Substitutions in a minibinder designed against a DUF4355 domain-containing protein

The target was a DUF4355 domain-containing protein from Bacillota, and the sequence used may represent a single domain of it. Its site was a largely helical, mostly nonpolar surface with an adjoining loop.

Target sequence: MNAEQKAEYQRKQTEEKLAKREAEVTRRELMAEAKVQLADKGLPVGLAAVLDYTGADECKTSIETVSKAFAEAVECAVNERMKGNPPKAGSPTGKKDPFLEGLGV

Starting binder, 93 residues: MSLSEFLNRPEAVEYLEEFRDAVFSSGMSKEEKAEVITGLLSALVAAAVEGSEEAAVREFERALGGEKSEKAYRDHPRFKELFLKLVRAALAQ

Predicted structure:
Amino acid sequence: MNAEQKAEYQRKQTEEKLAKREAEVTRRELMAEAKVQLADKGLPVGLAAVLDYTGADECKTSIETVSKAFAEAVECAVNERMKGNPPKAGSPTGKKDPFLEGLGV
Amino acid sequence: MSLSEFLNRPEAVEYLEEFRDAVFSSGMSKEEKAEVITGLLSALVAAAVEGSEEAAVREFERALGGEKSEKAYRDHPRFKELFLKLVRAALAQ
Repeated sequence: MNAEQKAEYQRKQTEEKLAKREAEVTRRELMAEAKVQLADKGLPVGLAAVLDYTGADECKTSIETVSKAFAEAVECAVNERMKGNPPKAGSPTGKKDPFLEGLGV
Repeated sequence: MSLSEFLNRPEAVEYLEEFRDAVFSSGMSKEEKAEVITGLLSALVAAAVEGSEEAAVREFERALGGEKSEKAYRDHPRFKELFLKLVRAALAQ
């Protein structure tokens, strides 16, 4: 490897290292923003763990997709309970609903 | 403990991150990756509602469809392991 080839190799290694660091910084910034958005929606901020942080647009789409899916799954579970299990005598007293307590809603 | 409270715990976040990493290191399309992630969420809700691992497995397979869930397990054997670890941790709470 001549001097020119060695210099090019070292430059590429430095560029790769910098790109990895920039991606990590970007991921941290996007995750912090996502946690704020999840909290604003009343969702568990731990859902940030499954989001796509490869870019700002990807993260935005991922937040909406995950938020909608979680909310729909909870809504579906609640609706199935109401549809298939009419209130029993003495059940609806204003006390906590064990079903909703299990979901954390 | 509620599902929402569980999902905020460090151990749950750790399992979720491992699951996400397995999904994102796969050869799946963006759409397939999203379907696996949303299927996990549906399965966790099912586990919380019914209190059973079997309900979570059933819901995950329903959400993805049998063919896609089998492909995910075959191509990424850690998906099933990580999925079950997360479900079991949620139920142990």

All structures and outcomes described here were computed, and none was measured in the laboratory. Each variant was made from the parent, meaning the best design up to that point, and compared with it. Residues belong to the binder unless assigned to the target.

In the starting model, helix 1 lay against target P44, F70 and L103, helix 2 against target A49, V50 and D52, and helix 3 along a nonpolar strip that included target L47, V66, F70 and A77.

The first variant was L7E+F24W+A48F. L7 in helix 1 had rested on target P44 and F70, F24 in helix 2 had met target D52, and A48 in helix 3 had grazed target L103. With these substitutions, binding was predicted to weaken greatly. The complex could not be modelled with confidence. A charge in a nonpolar patch or the added aromatic bulk could have been responsible, but the effects were not separable.

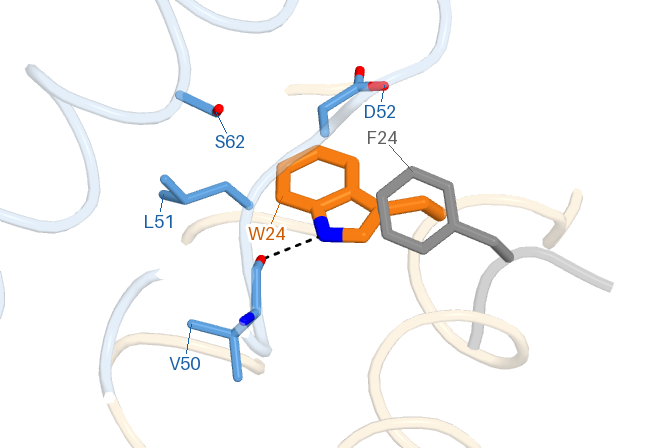
F24W is shown with target V50, L51, D52 and S62, with the old side chain in gray, the new one in orange and target residues in blue. Each close-up shows one of several predicted models, with close polar atoms joined by dashes; only those that persist from model to model count as bonds in the text.

M1S changed the N-terminal residue, which had no stable contact with the target. The predicted effect was an improvement, and this variant became the parent. Serine made no stable contact either, and R20 stopped packing against target A49, so the contacts did not explain the gain.

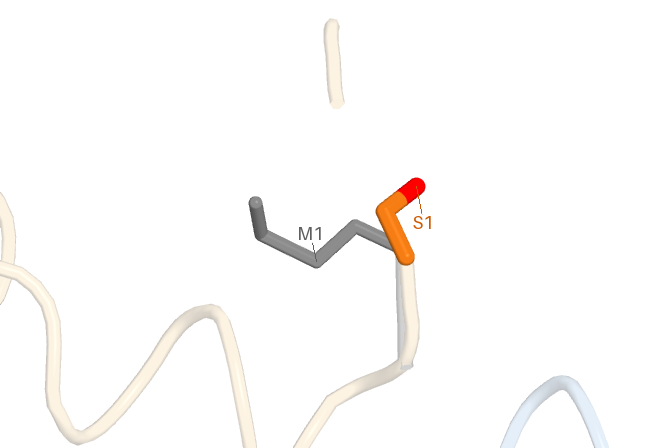
M1S is shown, with no target residue near enough to draw.

R20H altered a helix 2 arginine that lay against target V50 and hydrogen-bonded to the backbone of target A49. Benchmarked against the parent, it ranked lower for predicted binding. Histidine touched target A49 and V50, and its hydrogen bond went to the backbone of target L51. The short, rigid ring may have fitted this stretch of backbone less well than the long, flexible arginine.

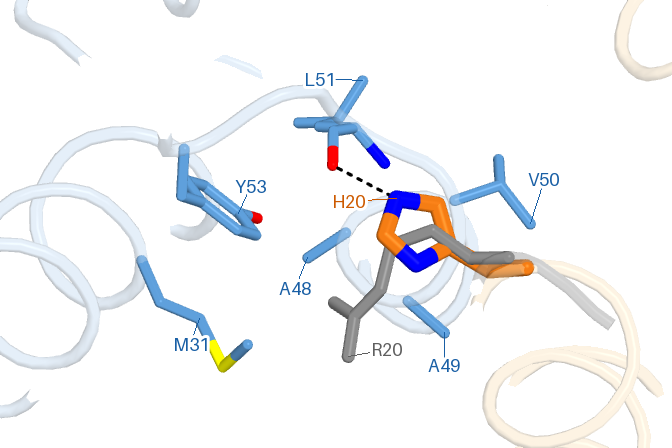
R20H is shown with target M31, A48, A49, V50, L51 and Y53.

F24V replaced the ring that met target D52. The computed binding call was a loss. Valine made no lasting contact, and L41 parted from target L47. Valine was probably too short to reach the target loop, and its β-branching is also less favorable in a helix.

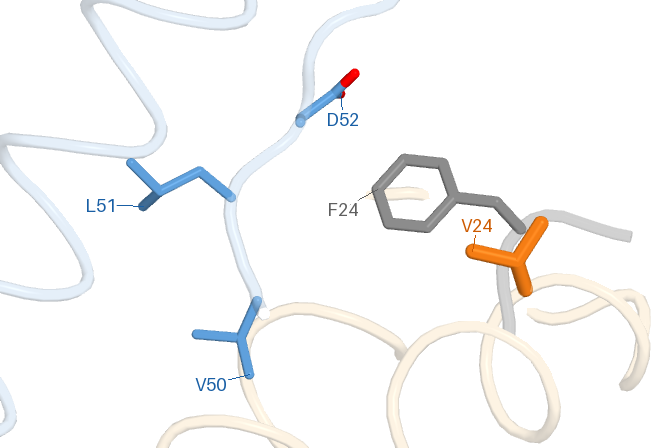
F24V is shown with target V50, L51 and D52.

L41G removed a helix 3 side chain that sat against target L47. Binding was expected to weaken sharply. No reliable arrangement of the complex emerged. Glycine probably left a cavity in the middle of the nonpolar interface, and it may also have loosened the helix.

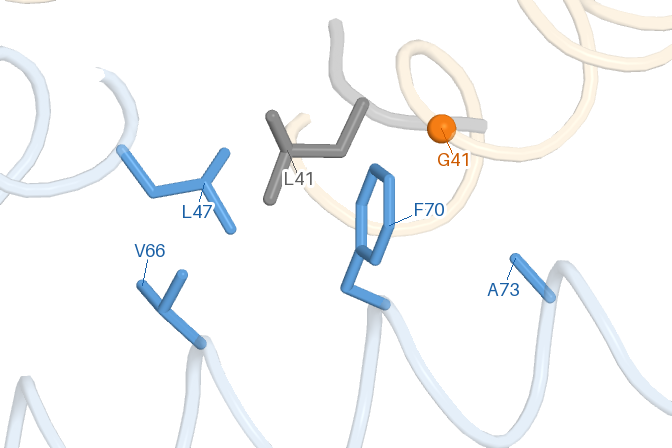
L41G is shown with target L47, V66, F70 and A73.

F24L+A47L+S69A combined a change opposite target D52 with changes at positions in helices 3 and 5 that made no persistent contact. The prediction was a probable wash. L24 still reached target D52, suggesting that leucine was long enough where valine was not, while L47 and A69 stayed off the target. Helix 1 traded contacts: S4 gained target P44 and L7 exchanged target F70 for L47, while N8 lost target P44 and its hydrogen bond to the target V45 backbone.

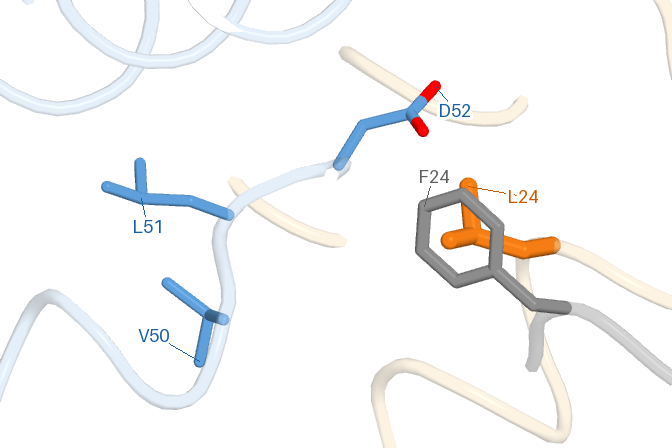
F24L is shown with target V50, L51 and D52.

I37K changed a helix 3 isoleucine that rested on target V50. Against the parent, it ranked far lower for predicted binding. Lysine hydrogen-bonded to the backbone of target V50, but R20 lost its packing on that residue and neared the similarly charged target R27. L3 and L7 both left target F70. The hydrogen bond apparently could not compensate for lost nonpolar packing and a charge in a greasy site.

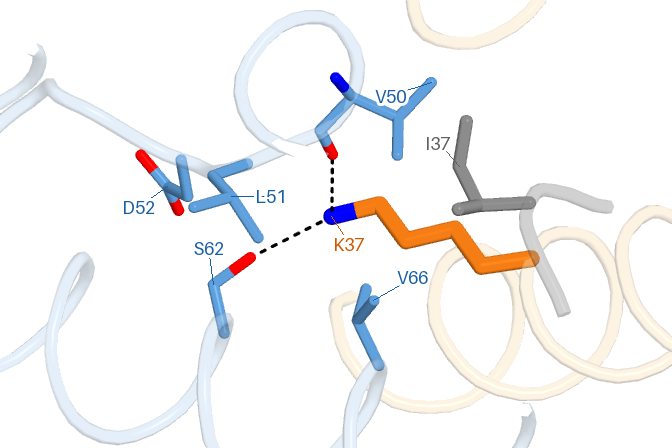
I37K is shown with target V50, L51, D52, S62 and V66.

E17R reversed the charge of a helix 2 residue lying against target A49. The computed binding call was essentially no change. Arginine only brushed target A49, the R20 hydrogen bond moved to the backbone of target L51, and L41 lost target L47. Charge seemed to matter little here, as might be expected beside an alanine.

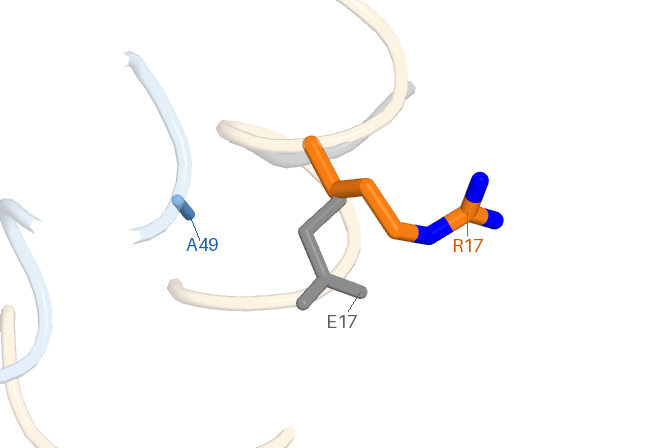
E17R is shown with target A49.

In E18R+S42K+R78E, only S42 in helix 3 had touched the target, and then lightly, at target A73. With all three applied, predicted binding persisted about unchanged. K42 lay against target A73, presumably through its methylene groups, and R20 regained packing with target A49. R18 in helix 2 and E78 in helix 6 made no lasting contact.

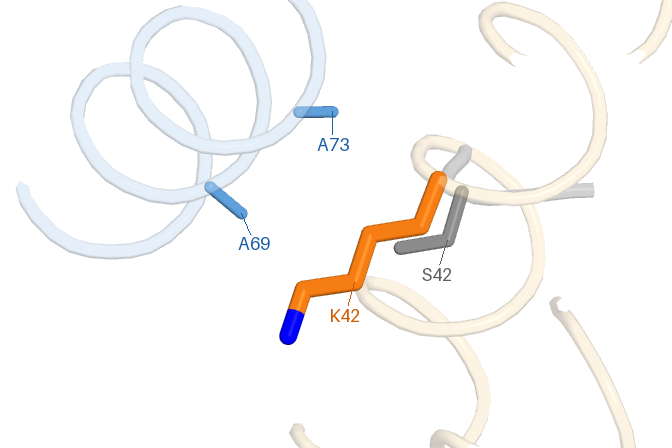
S42K is shown with target A69 and A73.

E17K placed lysine at the position that leaned on target A49. The modelled result was a probable wash. Lysine kept the contact, which suggested that the nonpolar stem of a long side chain sufficed, whichever charge it carried.

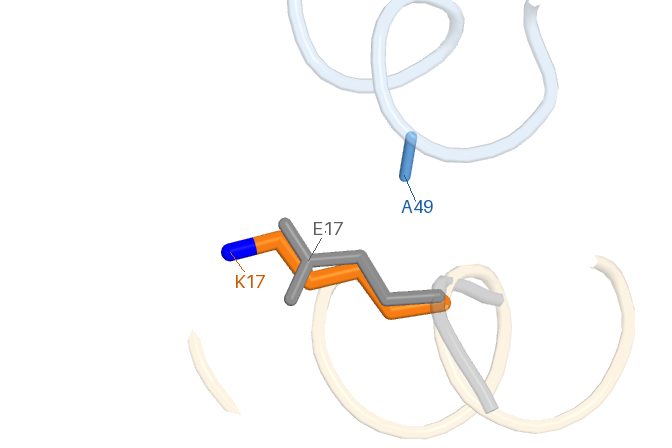
E17K is shown with target A49.

S42I replaced the serine that skimmed target A73. Benchmarked against the parent, it ranked about equally for predicted binding. Isoleucine made fuller contact with target A73 and R20 packed against target A49, while L41 lost target L47. Position 42 probably lay at the rim, where extra nonpolar surface added little.

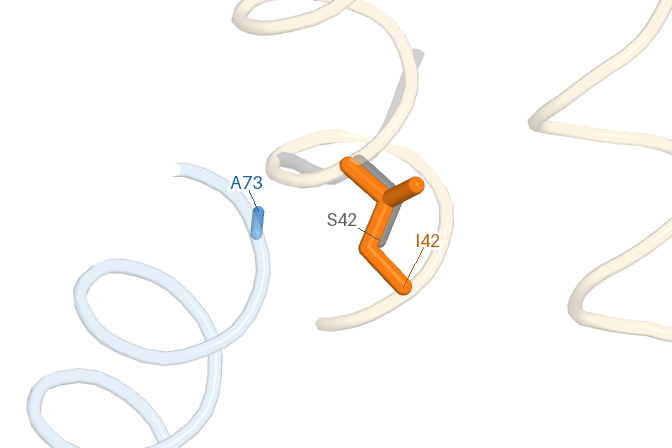
S42I is shown with target A73.

L7T changed the leucine that spanned target P44 and F70. The computed binding call was a large loss. Threonine only skimmed target P44, G46 and L47 and did not reach target F70. S4 gained target P44 as N8 lost it, and L41 lost target L47. A small polar residue probably could not fill this hydrophobic patch. The result was consistent with, but did not prove, a role for L7E in the earlier combined loss.

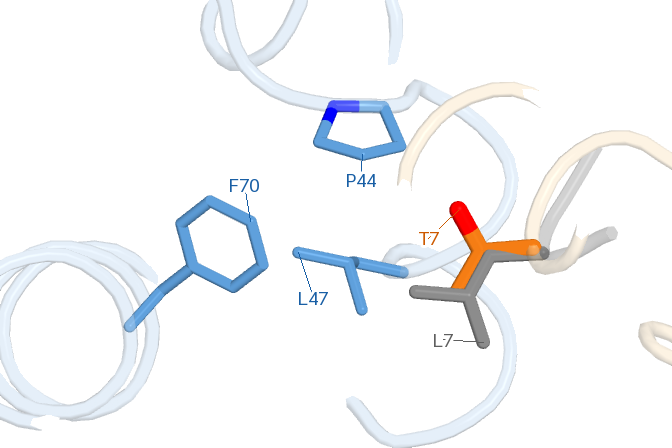
L7T is shown with target P44, L47 and F70.

R9S+A48G+F79I altered a loop arginine and a helix 6 phenylalanine, neither in stable contact with the target, along with the alanine that grazed target G102. With these applied, binding was predicted to strengthen, and the variant replaced the M1S design as parent. None of the new residues made lasting contact, and R20 drew close to target R27, a pairing that is normally repulsive. The contacts therefore did not account for the gain, and no single substitution could be credited.

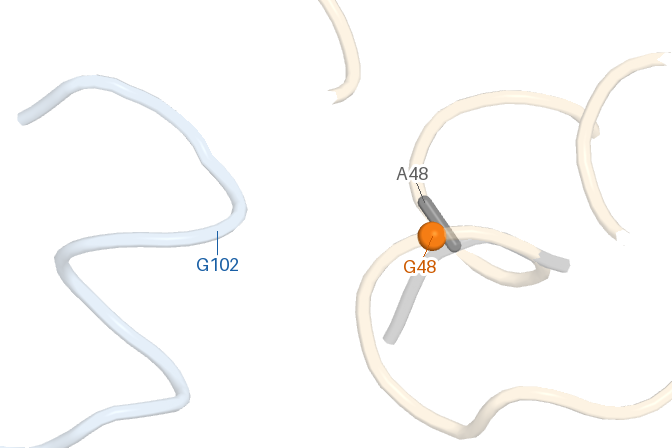
A48G is shown with target G102.

S29P changed a residue in the loop before helix 3 that had no regular contact with the target. The prediction was a probable wash. Proline also stayed clear of the target, and the loop apparently accommodated its restricted backbone.

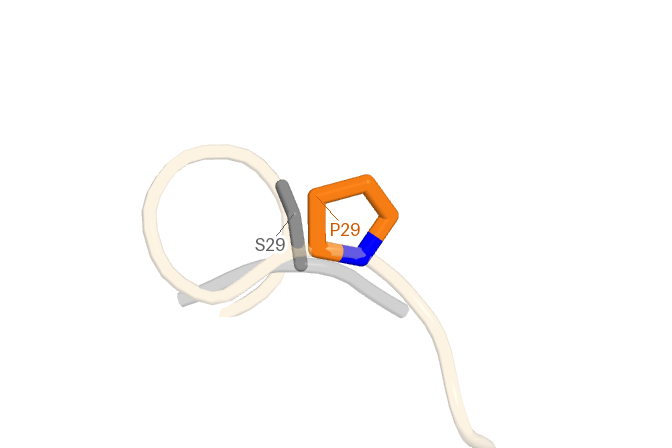
S29P is shown, with no target residue within drawing range.

R78E, now made alone, reversed a charge in helix 6 away from the interface. Against the parent, it ranked about equally for predicted binding. Glutamate formed no stable contact, which probably explained the indifference.

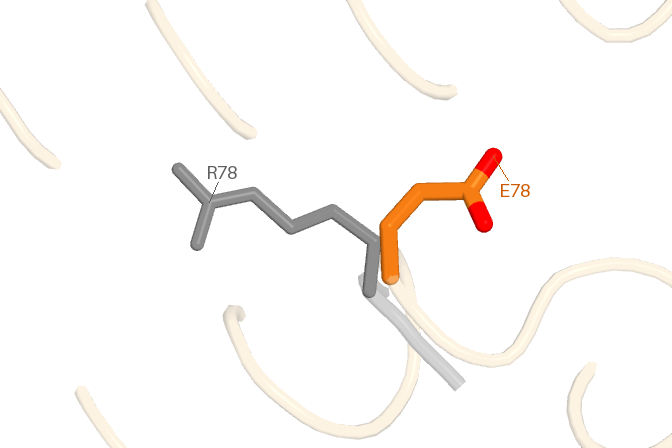
R78E is shown, with no target residue close enough to include.

F24L+S42R+A72V changed the residues that met target D52 and brushed target A73, plus a helix 5 alanine off the interface. The computed binding call was no appreciable change. L24 again reached target D52, R42 lay against target A73, and V72 remained apart from the target. R20 gained target L51, while N8 lost target P44 and L41 lost target L47. As before, leucine appeared adequate at position 24 and a longer side chain brought no evident benefit at 42.

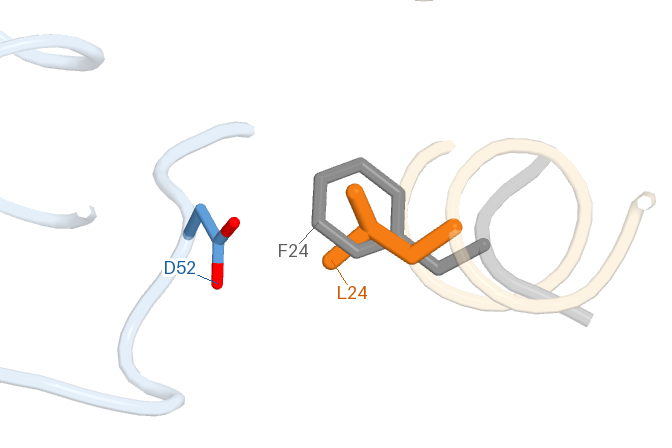
F24L is shown with target D52.

S69A, made alone, altered a helix 5 residue without stable target contact. Binding was expected to persist about unchanged. Alanine did not engage the target either, so this conservative exchange probably left the interface undisturbed.

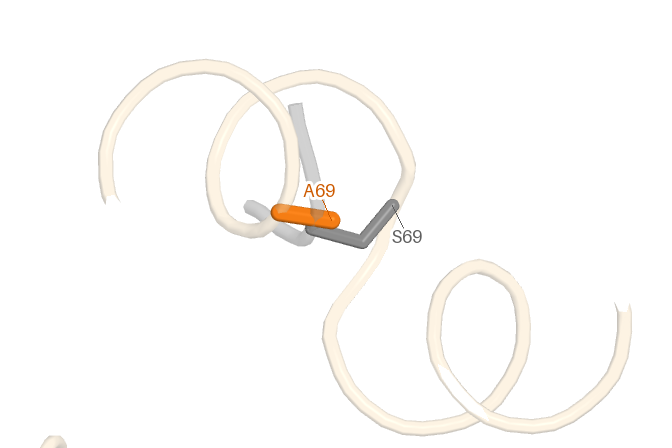
S69A is shown, with no target residue near enough to appear.

The best design overall was M1S+R9S+A48G+F79I. It ranked far above the starting binder for predicted binding, and its interface was modelled with confidence.

Final sequence: SSLSEFLNSPEAVEYLEEFRDAVFSSGMSKEEKAEVITGLLSALVAAGVEGSEEAAVREFERALGGEKSEKAYRDHPRIKELFLKLVRAALAQ

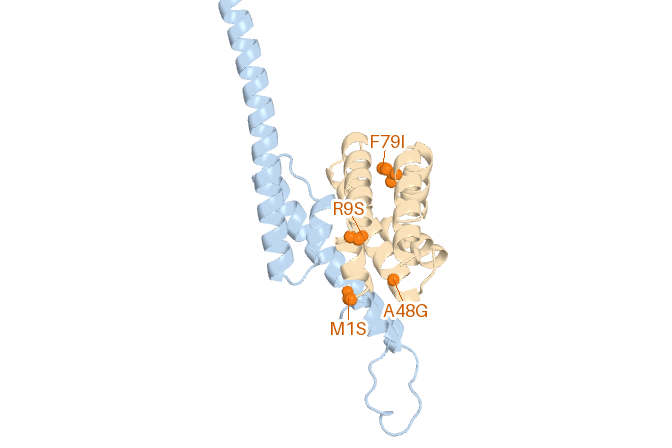
The whole final complex is shown with the target in pale blue, the binder in pale orange and the side chains that differ from the start as orange spheres.

Overall, the predictions favored large aliphatic side chains at position 7 against target P44 and F70, at 37 against target V50, and at 41 against target L47 and V66. They preferred arginine to histidine at 20, beside target A49 and V50, and phenylalanine to valine at 24, beside target D52, where leucine was tolerated in combinations. The modelled interface also included L3, L16, T38, V45 and V49 on nonpolar target surface, and N8 hydrogen-bonded to the backbone of target V45 and G46, although these positions were never varied.

Positions 17 and 42 accepted varied side chains without predicted benefit, and the gains came from substitutions with little or no direct contact, for reasons that remained unclear. The predictions argued most strongly against shortening the central hydrophobic side chains or replacing them with polar or charged ones, even when a new hydrogen bond resulted.